# Single replacements in an antibody Fv designed against a LexA DNA-binding domain

The target was the LexA repressor DNA-binding domain-containing protein from unclassified Ammoniphilus.

Target sequence: MKSLSLSKGEIKRQKILGAVVSFVQTNEGSPTVQNIMEITGIRSFNTVSRHLKTLQQEGFLEWEPGANGRITVLDNIQ

Starting Fv, numbered sequentially along each chain: VH: EVQLVESGGGLVQPGGSLRLSCAASGYTIYDLENHWVRQAPGKGLEWVARVDPKFGETSYNQKFKGRFTLSVDNSKNTAYLQMNSLRAEDTAVYYCARIPFDWWGQGTLVTVSS VL: DIQMTQSPSSLSASVGDRVTITCRSSQSITDDDNIPTPHWYQQKPGKAPKLLIYTTDILQSGVPSRFSGSGSGTDFTLTISSLQPEDFATYFCSQEYDGVTTFGQGTKVEIK

The two are predicted to dock like this:
Amino acid sequence: MKSLSLSKGEIKRQKILGAVVSFVQTNEGSPTVQNIMEITGIRSFNTVSRHLKTLQQEGFLEWEPGANGRITVLDNIQ
Amino acid sequence: EVQLVESGGGLVQPGGSLRLSCAASGYTIYDLENHWVRQAPGKGLEWVARVDPKFGETSYNQKFKGRFTLSVDNSKNTAYLQMNSLRAEDTAVYYCARIPFDWWGQGTLVTVSS
Amino acid sequence: DIQMTQSPSSLSASVGDRVTITCRSSQSITDDDNIPTPHWYQQKPGKAPKLLIYTTDILQSGVPSRFSGSGSGTDFTLTISSLQPEDFATYFCSQEYDGVTTFGQGTKVEIK
Repeated sequence: MKSLSLSKGEIKRQKILGAVVSFVQTNEGSPTVQNIMEITGIRSFNTVSRHLKTLQQEGFLEWEPGANGRITVLDNIQ
Repeated sequence: EVQLVESGGGLVQPGGSLRLSCAASGYTIYDLENHWVRQAPGKGLEWVARVDPKFGETSYNQKFKGRFTLSVDNSKNTAYLQMNSLRAEDTAVYYCARIPFDWWGQGTLVTVSS
Repeated sequence: DIQMTQSPSSLSASVGDRVTITCRSSQSITDDDNIPTPHWYQQKPGKAPKLLIYTTDILQSGVPSRFSGSGSGTDFTLTISSLQPEDFATYFCSQEYDGVTTFGQGTKVEIK
């Protein structure tokens, strides 16, 4: 029987989404990829970028790709 | 506008040293990984090194075995590649770039020859 | 160390052709978080490389939509759906693993 636990990628995506949501609630504008790396402790720019793309595909946010691309949190998760 | 400008290339004798500069504008170099990539005449791209200043992490292509050192001076918004014990096979155009390689400098030519 | 093998080393095609370049990584996937995320670049003679695609399939701003990337595991492709005269260039892939970046050897695309 396979575990129903979250994969490493799913755990990281939850951390990234939480960082983005918290950032936009407490700051003007959206976080950069570097801001997300600092908040989450994820040390790879490319890993954060890949997970942002997945979060967009899953409908949690929209992201303009790139180092300083705008992130818009979508309300369909609540 | 983002710009990266390399300088410090030139002719150097084998065994010599050279310090390359990569001056950034339009962003803070401390905020993003800085990378160096070289290209020998008529050849492909070869990654040299990276630094992530905020995490204090560096990585080097092991081919160069401690001969090269990458650093960042945040007060000058500039990265430096110190190259020691240069050899003829180090002759190349040296580019700096930032993660995710969306911006590259124009390159600076290093020629190692007697 | 990761090795990146591109194929073909060169190709010649006509304007309007569909062109596919492949890149194979020597590193196997170990879990969801270690998925190879290759970048693709275009380089014209005497110029610095230009980013086309990053992390497999993310198209860089300002790059025409005829360029696309795909792949998984160790096999990745760059596709030009309708080759244009300005697409004459050399194309490179790269991959990062454990802080180290490795480039493929390049693919030269010539327009007939």

All structures and binding outcomes described here were computed predictions, and none was measured.

## VL aspartate 33 to phenylalanine

Replacing VL aspartate 33 with phenylalanine in CDR-L1 was a predicted loss for binding. The aspartate had formed salt bridges with target Lys12 and Arg50 and hydrogen-bonded to His51, whereas the ring only grazed His51. This basic patch appeared to need a charged partner, and the starting design remained the reference.

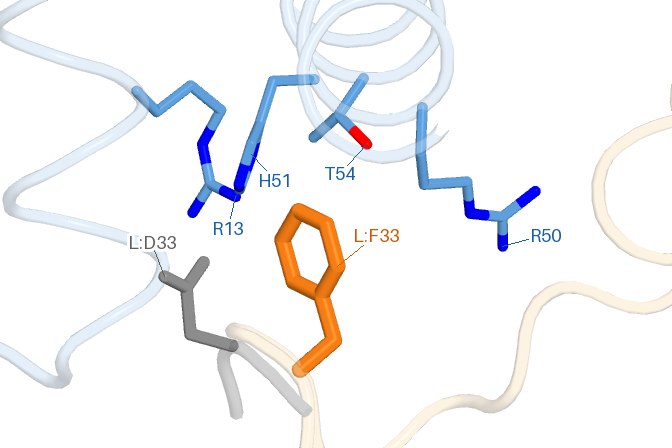
VL aspartate 33 (gray) to phenylalanine (orange), superimposed near target Arg13, Arg50, His51 and Thr54 (blue). Dashes in these pictures mark polar contacts in a single prediction; the text goes by what most predictions agree on, which may be fewer bonds.

## VL aspartate 57 to asparagine

With VL aspartate 57 changed to asparagine in CDR-L2, the predicted verdict was no change. The salt bridge to target Lys53 became a hydrogen bond, while VL Glu96 gained a salt bridge to target Arg50. Either a neutral polar partner sufficed or gains elsewhere compensated. Aspartate was retained.

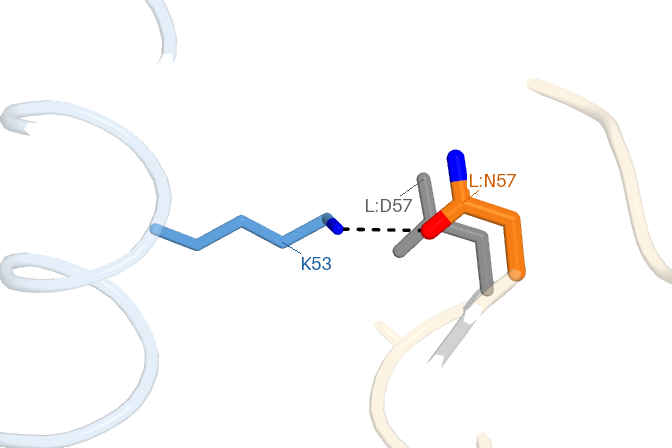
VL aspartate 57 to asparagine, superimposed beside target Lys53.

## VL isoleucine 58 to methionine

In a word, predicted binding with VL isoleucine 58 changed to methionine was better. Both CDR-L2 side chains lay against target Lys53 and Pro65, but methionine also reached Trp63. Its longer, flexible chain probably fitted this largely nonpolar surface more fully. The variant became the reference.

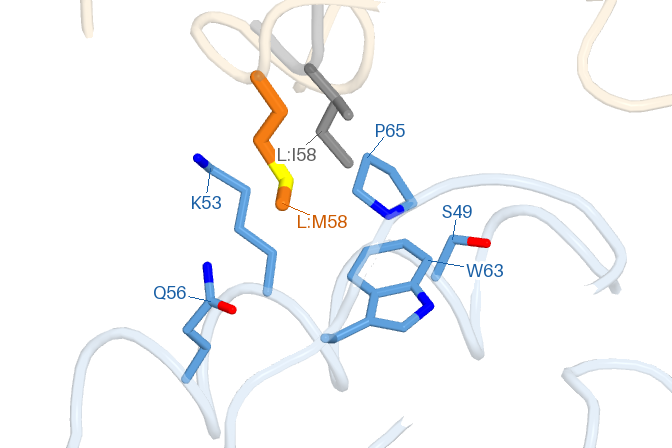
VL isoleucine 58 to methionine, with target Ser49, Lys53, Gln56, Trp63 and Pro65.

## VH isoleucine 99 to glycine

Changing VH isoleucine 99 to glycine in CDR-H3 amounted to a severe predicted setback. Isoleucine had rested against target Phe45, and the variant could not be placed reliably on the target. Glycine presumably removed hydrophobic cover from the ring and may also have loosened the loop. Isoleucine stayed.

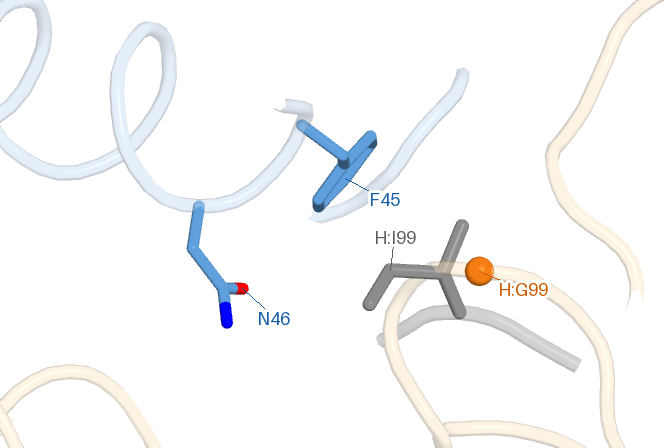
VH isoleucine 99 to glycine, near target Phe45 and Asn46.

## VH glutamate 57 to aspartate

The variant with VH glutamate 57 changed to aspartate, in CDR-H2, was expected to bind less avidly than the reference. Both acids formed a salt bridge with target Arg43, but only glutamate also packed along it. The extra methylene therefore seemed to matter, and glutamate was kept.

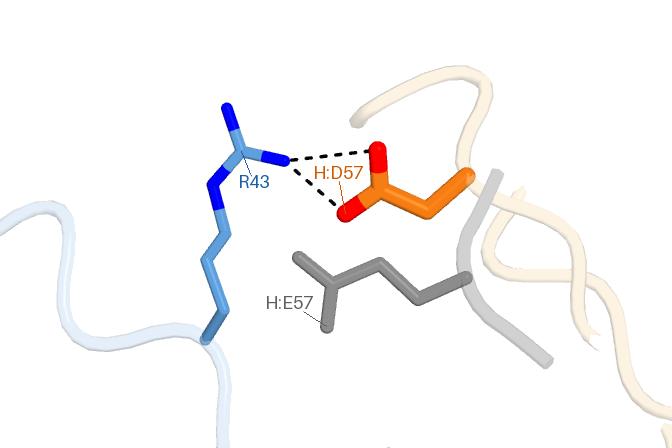
VH glutamate 57 to aspartate, beside target Arg43.

## VH proline 100 to alanine

Replacing VH proline 100 with alanine was a large predicted loss for binding. This CDR-H3 proline had sat against target Phe45, and with alanine no dependable arrangement of the complex emerged. The ring likely supplied both nonpolar surface and backbone restraint. The replacement was discarded.

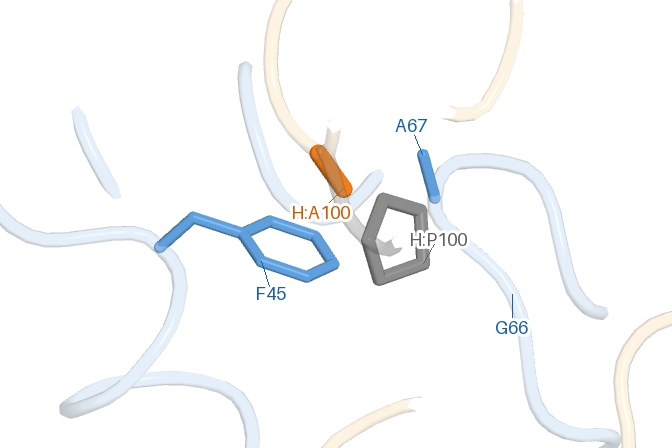
VH proline 100 to alanine, near target Phe45, Gly66 and Ala67.

## VL threonine 55 to aspartate

When VL threonine 55 was changed to aspartate in CDR-L2, the predicted verdict was severe impairment. Threonine had made a backbone hydrogen bond with target Lys53, whereas the variant's binding mode was uncertain. An acid might seem suited to a neighboring lysine, but partly burying a carboxylate may have cost more than it returned. Threonine remained.

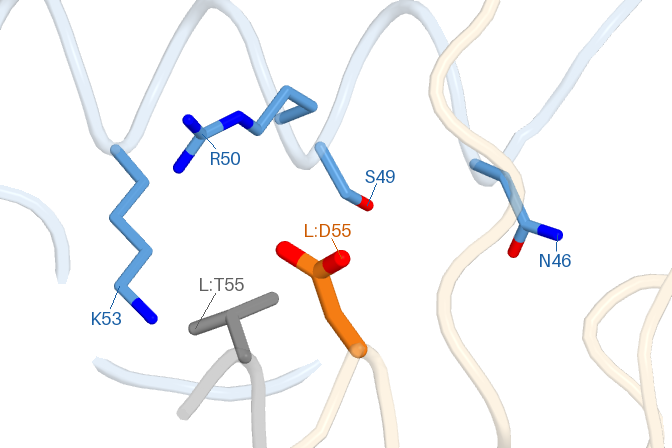
VL threonine 55 to aspartate, with target Asn46, Ser49, Arg50 and Lys53.

## VH aspartate 52 to asparagine

For VH aspartate 52 to asparagine, in CDR-H2, the one-word prediction was better. Aspartate had only brushed target Met37 and Arg43, while asparagine hydrogen-bonded to Gln34, plausibly because an amide can donate as well as accept. Elsewhere, VL Tyr54 met target Gly66 and VL Glu96 hydrogen-bonded to target Ser44. This variant, which also carried VL Met58, became the reference.

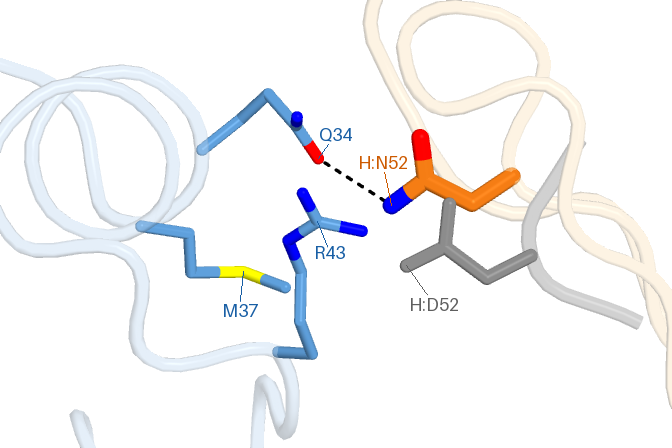
VH aspartate 52 to asparagine, with target Gln34, Met37 and Arg43.

## VL threonine 55 to aspartate alongside VH Asn52

Changing VL threonine 55 to aspartate in the new reference was again a major predicted setback. Threonine had still made its backbone hydrogen bond with target Lys53, and the variant again lacked a credible docked position. The repetition suggested a local intolerance of aspartate, and threonine was kept.

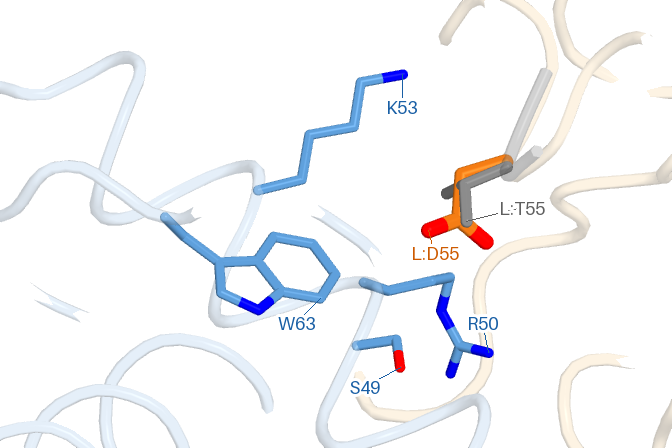
VL threonine 55 to aspartate, overlaid on the earlier pose with target Ser49, Arg50, Lys53 and Trp63.

## VL threonine 56 to tryptophan

The variant with VL threonine 56 changed to tryptophan was expected to bind about as well as the reference. This CDR-L2 threonine had scarcely reached target Lys53, whereas the indole lay against both Arg50 and Lys53. Contact with these flexible side chains apparently brought little net benefit, and the replacement was not adopted.

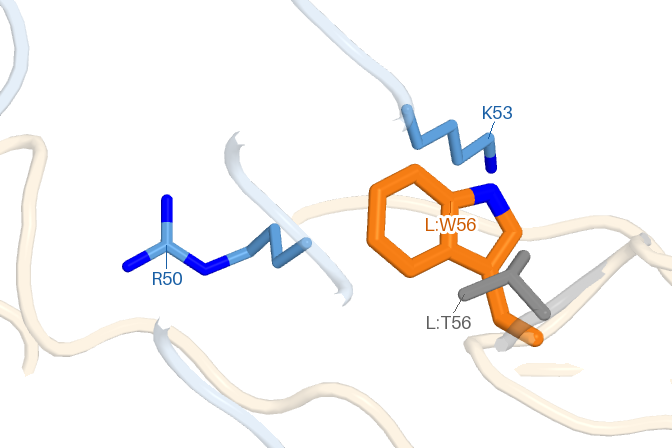
VL threonine 56 to tryptophan, beside target Arg50 and Lys53.

## VL tyrosine 54 to leucine

Replacing VL tyrosine 54 with leucine, in the framework adjoining CDR-L2, was a predicted gain for binding. Tyrosine had contacted target Pro65 and Gly66, and leucine kept only Pro65. The contacts did not explain the gain, although a smaller aliphatic group may have fitted more easily against this target loop. The variant became the reference.

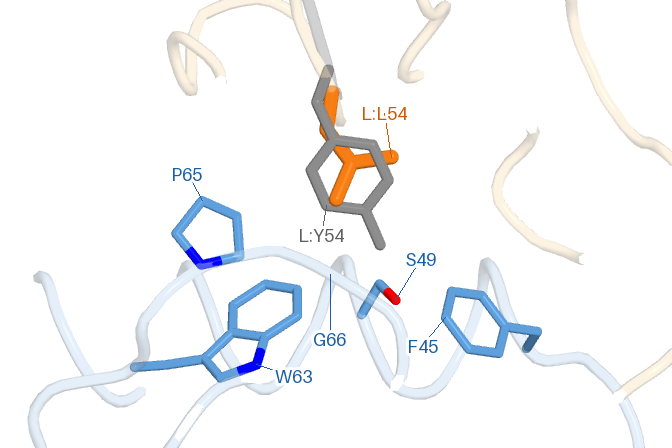
VL tyrosine 54 to leucine, with target Phe45, Ser49, Trp63, Pro65 and Gly66.

## VL methionine 58 to isoleucine

When VL methionine 58 was returned to isoleucine, the predicted verdict was impairment. Isoleucine held on to target Lys53 and Pro65 but lost Trp63, and VL Thr55 no longer packed against target Lys53. This mirrored the forward replacement and supported the inference that reaching Trp63 mattered. Methionine was retained.

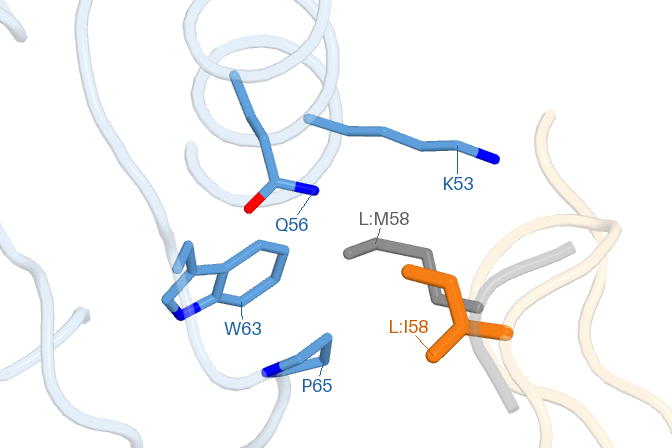
VL methionine 58 to isoleucine, with target Lys53, Gln56, Trp63 and Pro65.

## VH isoleucine 99 to aspartate

Put briefly, predicted binding with VH isoleucine 99 changed to aspartate was far worse. Aspartate still touched target Phe45, but set a carboxylate against a nonpolar ring, probably at a cost in desolvation. Together with the glycine variant, this pointed to a need for hydrophobic bulk, and isoleucine stayed.

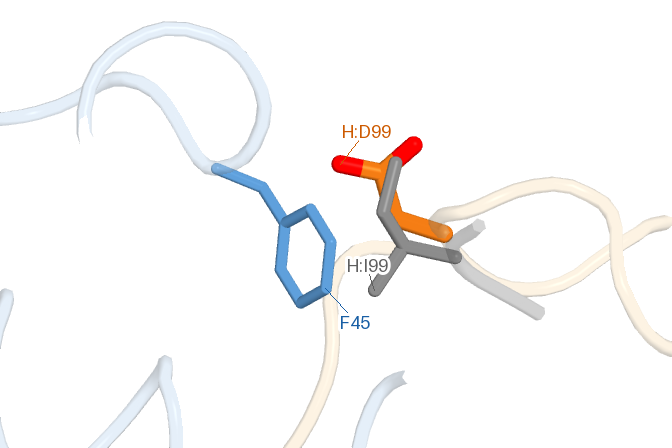
VH isoleucine 99 to aspartate, beside target Phe45.

## VH proline 100 to leucine

Changing VH proline 100 to leucine represented a large predicted setback. Leucine preserved proline's contacts with target Phe45 and Ala67 and added Gly66, while VH Leu32 lost touch with target Ala67. Since both a smaller and a larger nonpolar residue fared badly, proline's shape or rigidity seemed more important than hydrophobicity alone. Proline was kept.

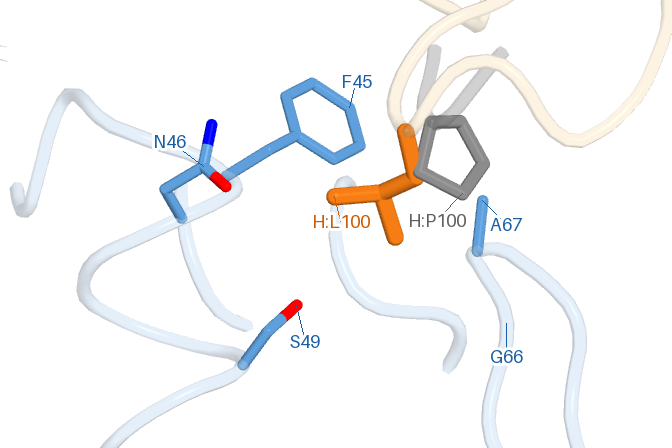
VH proline 100 to leucine, with target Phe45, Asn46, Ser49, Gly66 and Ala67.

## VL aspartate 31 to glutamate

The variant with VL aspartate 31 changed to glutamate, in CDR-L1, was predicted to bind about as avidly as the reference. Either acid lay against target Lys8 and formed a salt bridge with it, although VL Asp33 lost its hydrogen bond to target His51. The flexible lysine presumably accommodated both lengths. Aspartate remained.

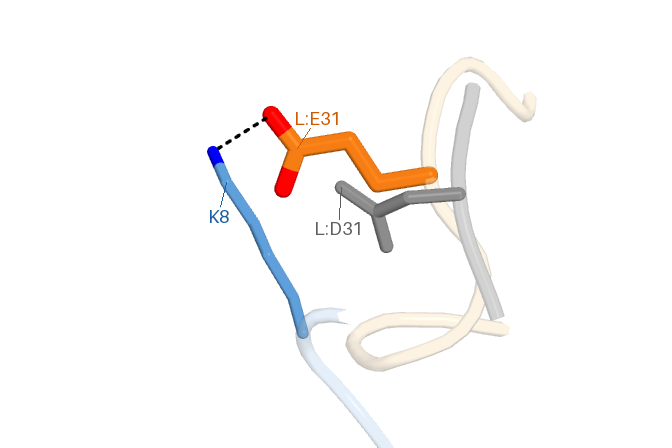
VL aspartate 31 to glutamate, beside target Lys8.

## VL leucine 54 to isoleucine

Replacing VL leucine 54 with isoleucine was predicted to be binding-neutral. Isoleucine kept the contact with target Pro65 and added Trp63 without evident benefit, suggesting that either aliphatic isomer suited this framework position. Leucine was retained.

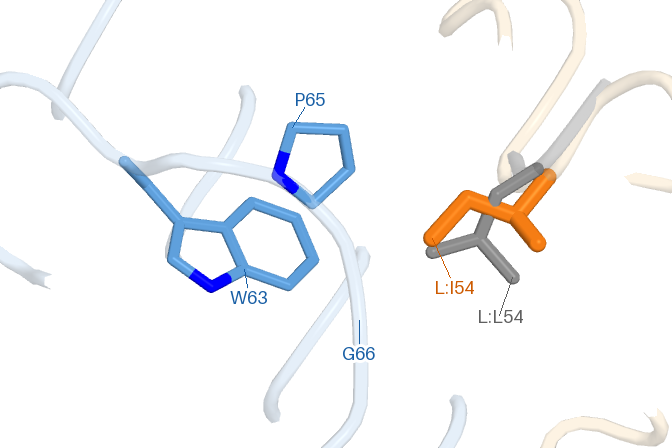
VL leucine 54 to isoleucine, with target Trp63, Pro65 and Gly66.

## The final design and the preferences of the target

The best design combined VL isoleucine 58 to methionine, VH aspartate 52 to asparagine and VL tyrosine 54 to leucine. It was predicted to bind far better than the starting Fv, and its interface was modelled with confidence.

Final sequence: VH: EVQLVESGGGLVQPGGSLRLSCAASGYTIYDLENHWVRQAPGKGLEWVARVNPKFGETSYNQKFKGRFTLSVDNSKNTAYLQMNSLRAEDTAVYYCARIPFDWWGQGTLVTVSS VL: DIQMTQSPSSLSASVGDRVTITCRSSQSITDDDNIPTPHWYQQKPGKAPKLLILTTDMLQSGVPSRFSGSGSGTDFTLTISSLQPEDFATYFCSQEYDGVTTFGQGTKVEIK

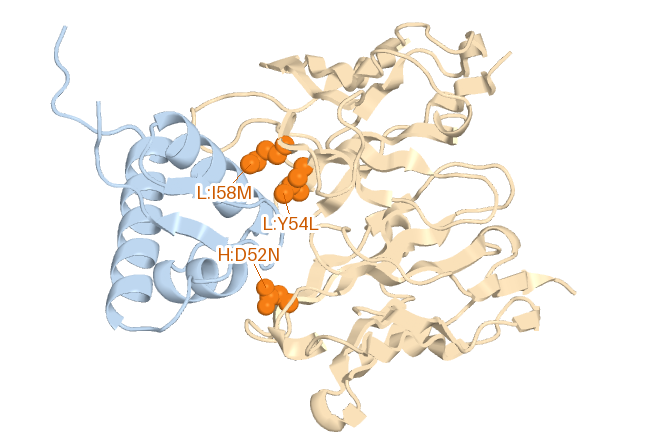
The final complex, with the target pale blue, the binder pale orange and the side chains that differ from the start as orange spheres.

The predictions favored close nonpolar packing at two sites. Target Phe45 was best served by hydrophobic VH Ile99 and rigid VH Pro100. The surface around target Trp63 and Pro65 preferred the reach of methionine at VL 58, and leucine or isoleucine over tyrosine at VL 54.

Among polar contacts, the predictions favored acids in CDR-L1 facing target Lys8 and Lys12, with aspartate at VL 33 and either acid at VL 31. Target Arg43 preferred the longer glutamate at VH 57, Gln34 suited an amide at VH 52, and Lys53 accepted an acid or an amide at VL 57.

The replacements to avoid were glycine or aspartate at VH 99, alanine or leucine at VH 100, phenylalanine at VL 33 and aspartate in place of VL Thr55. Extra contact alone, as with tryptophan at VL 56, did not improve predicted binding.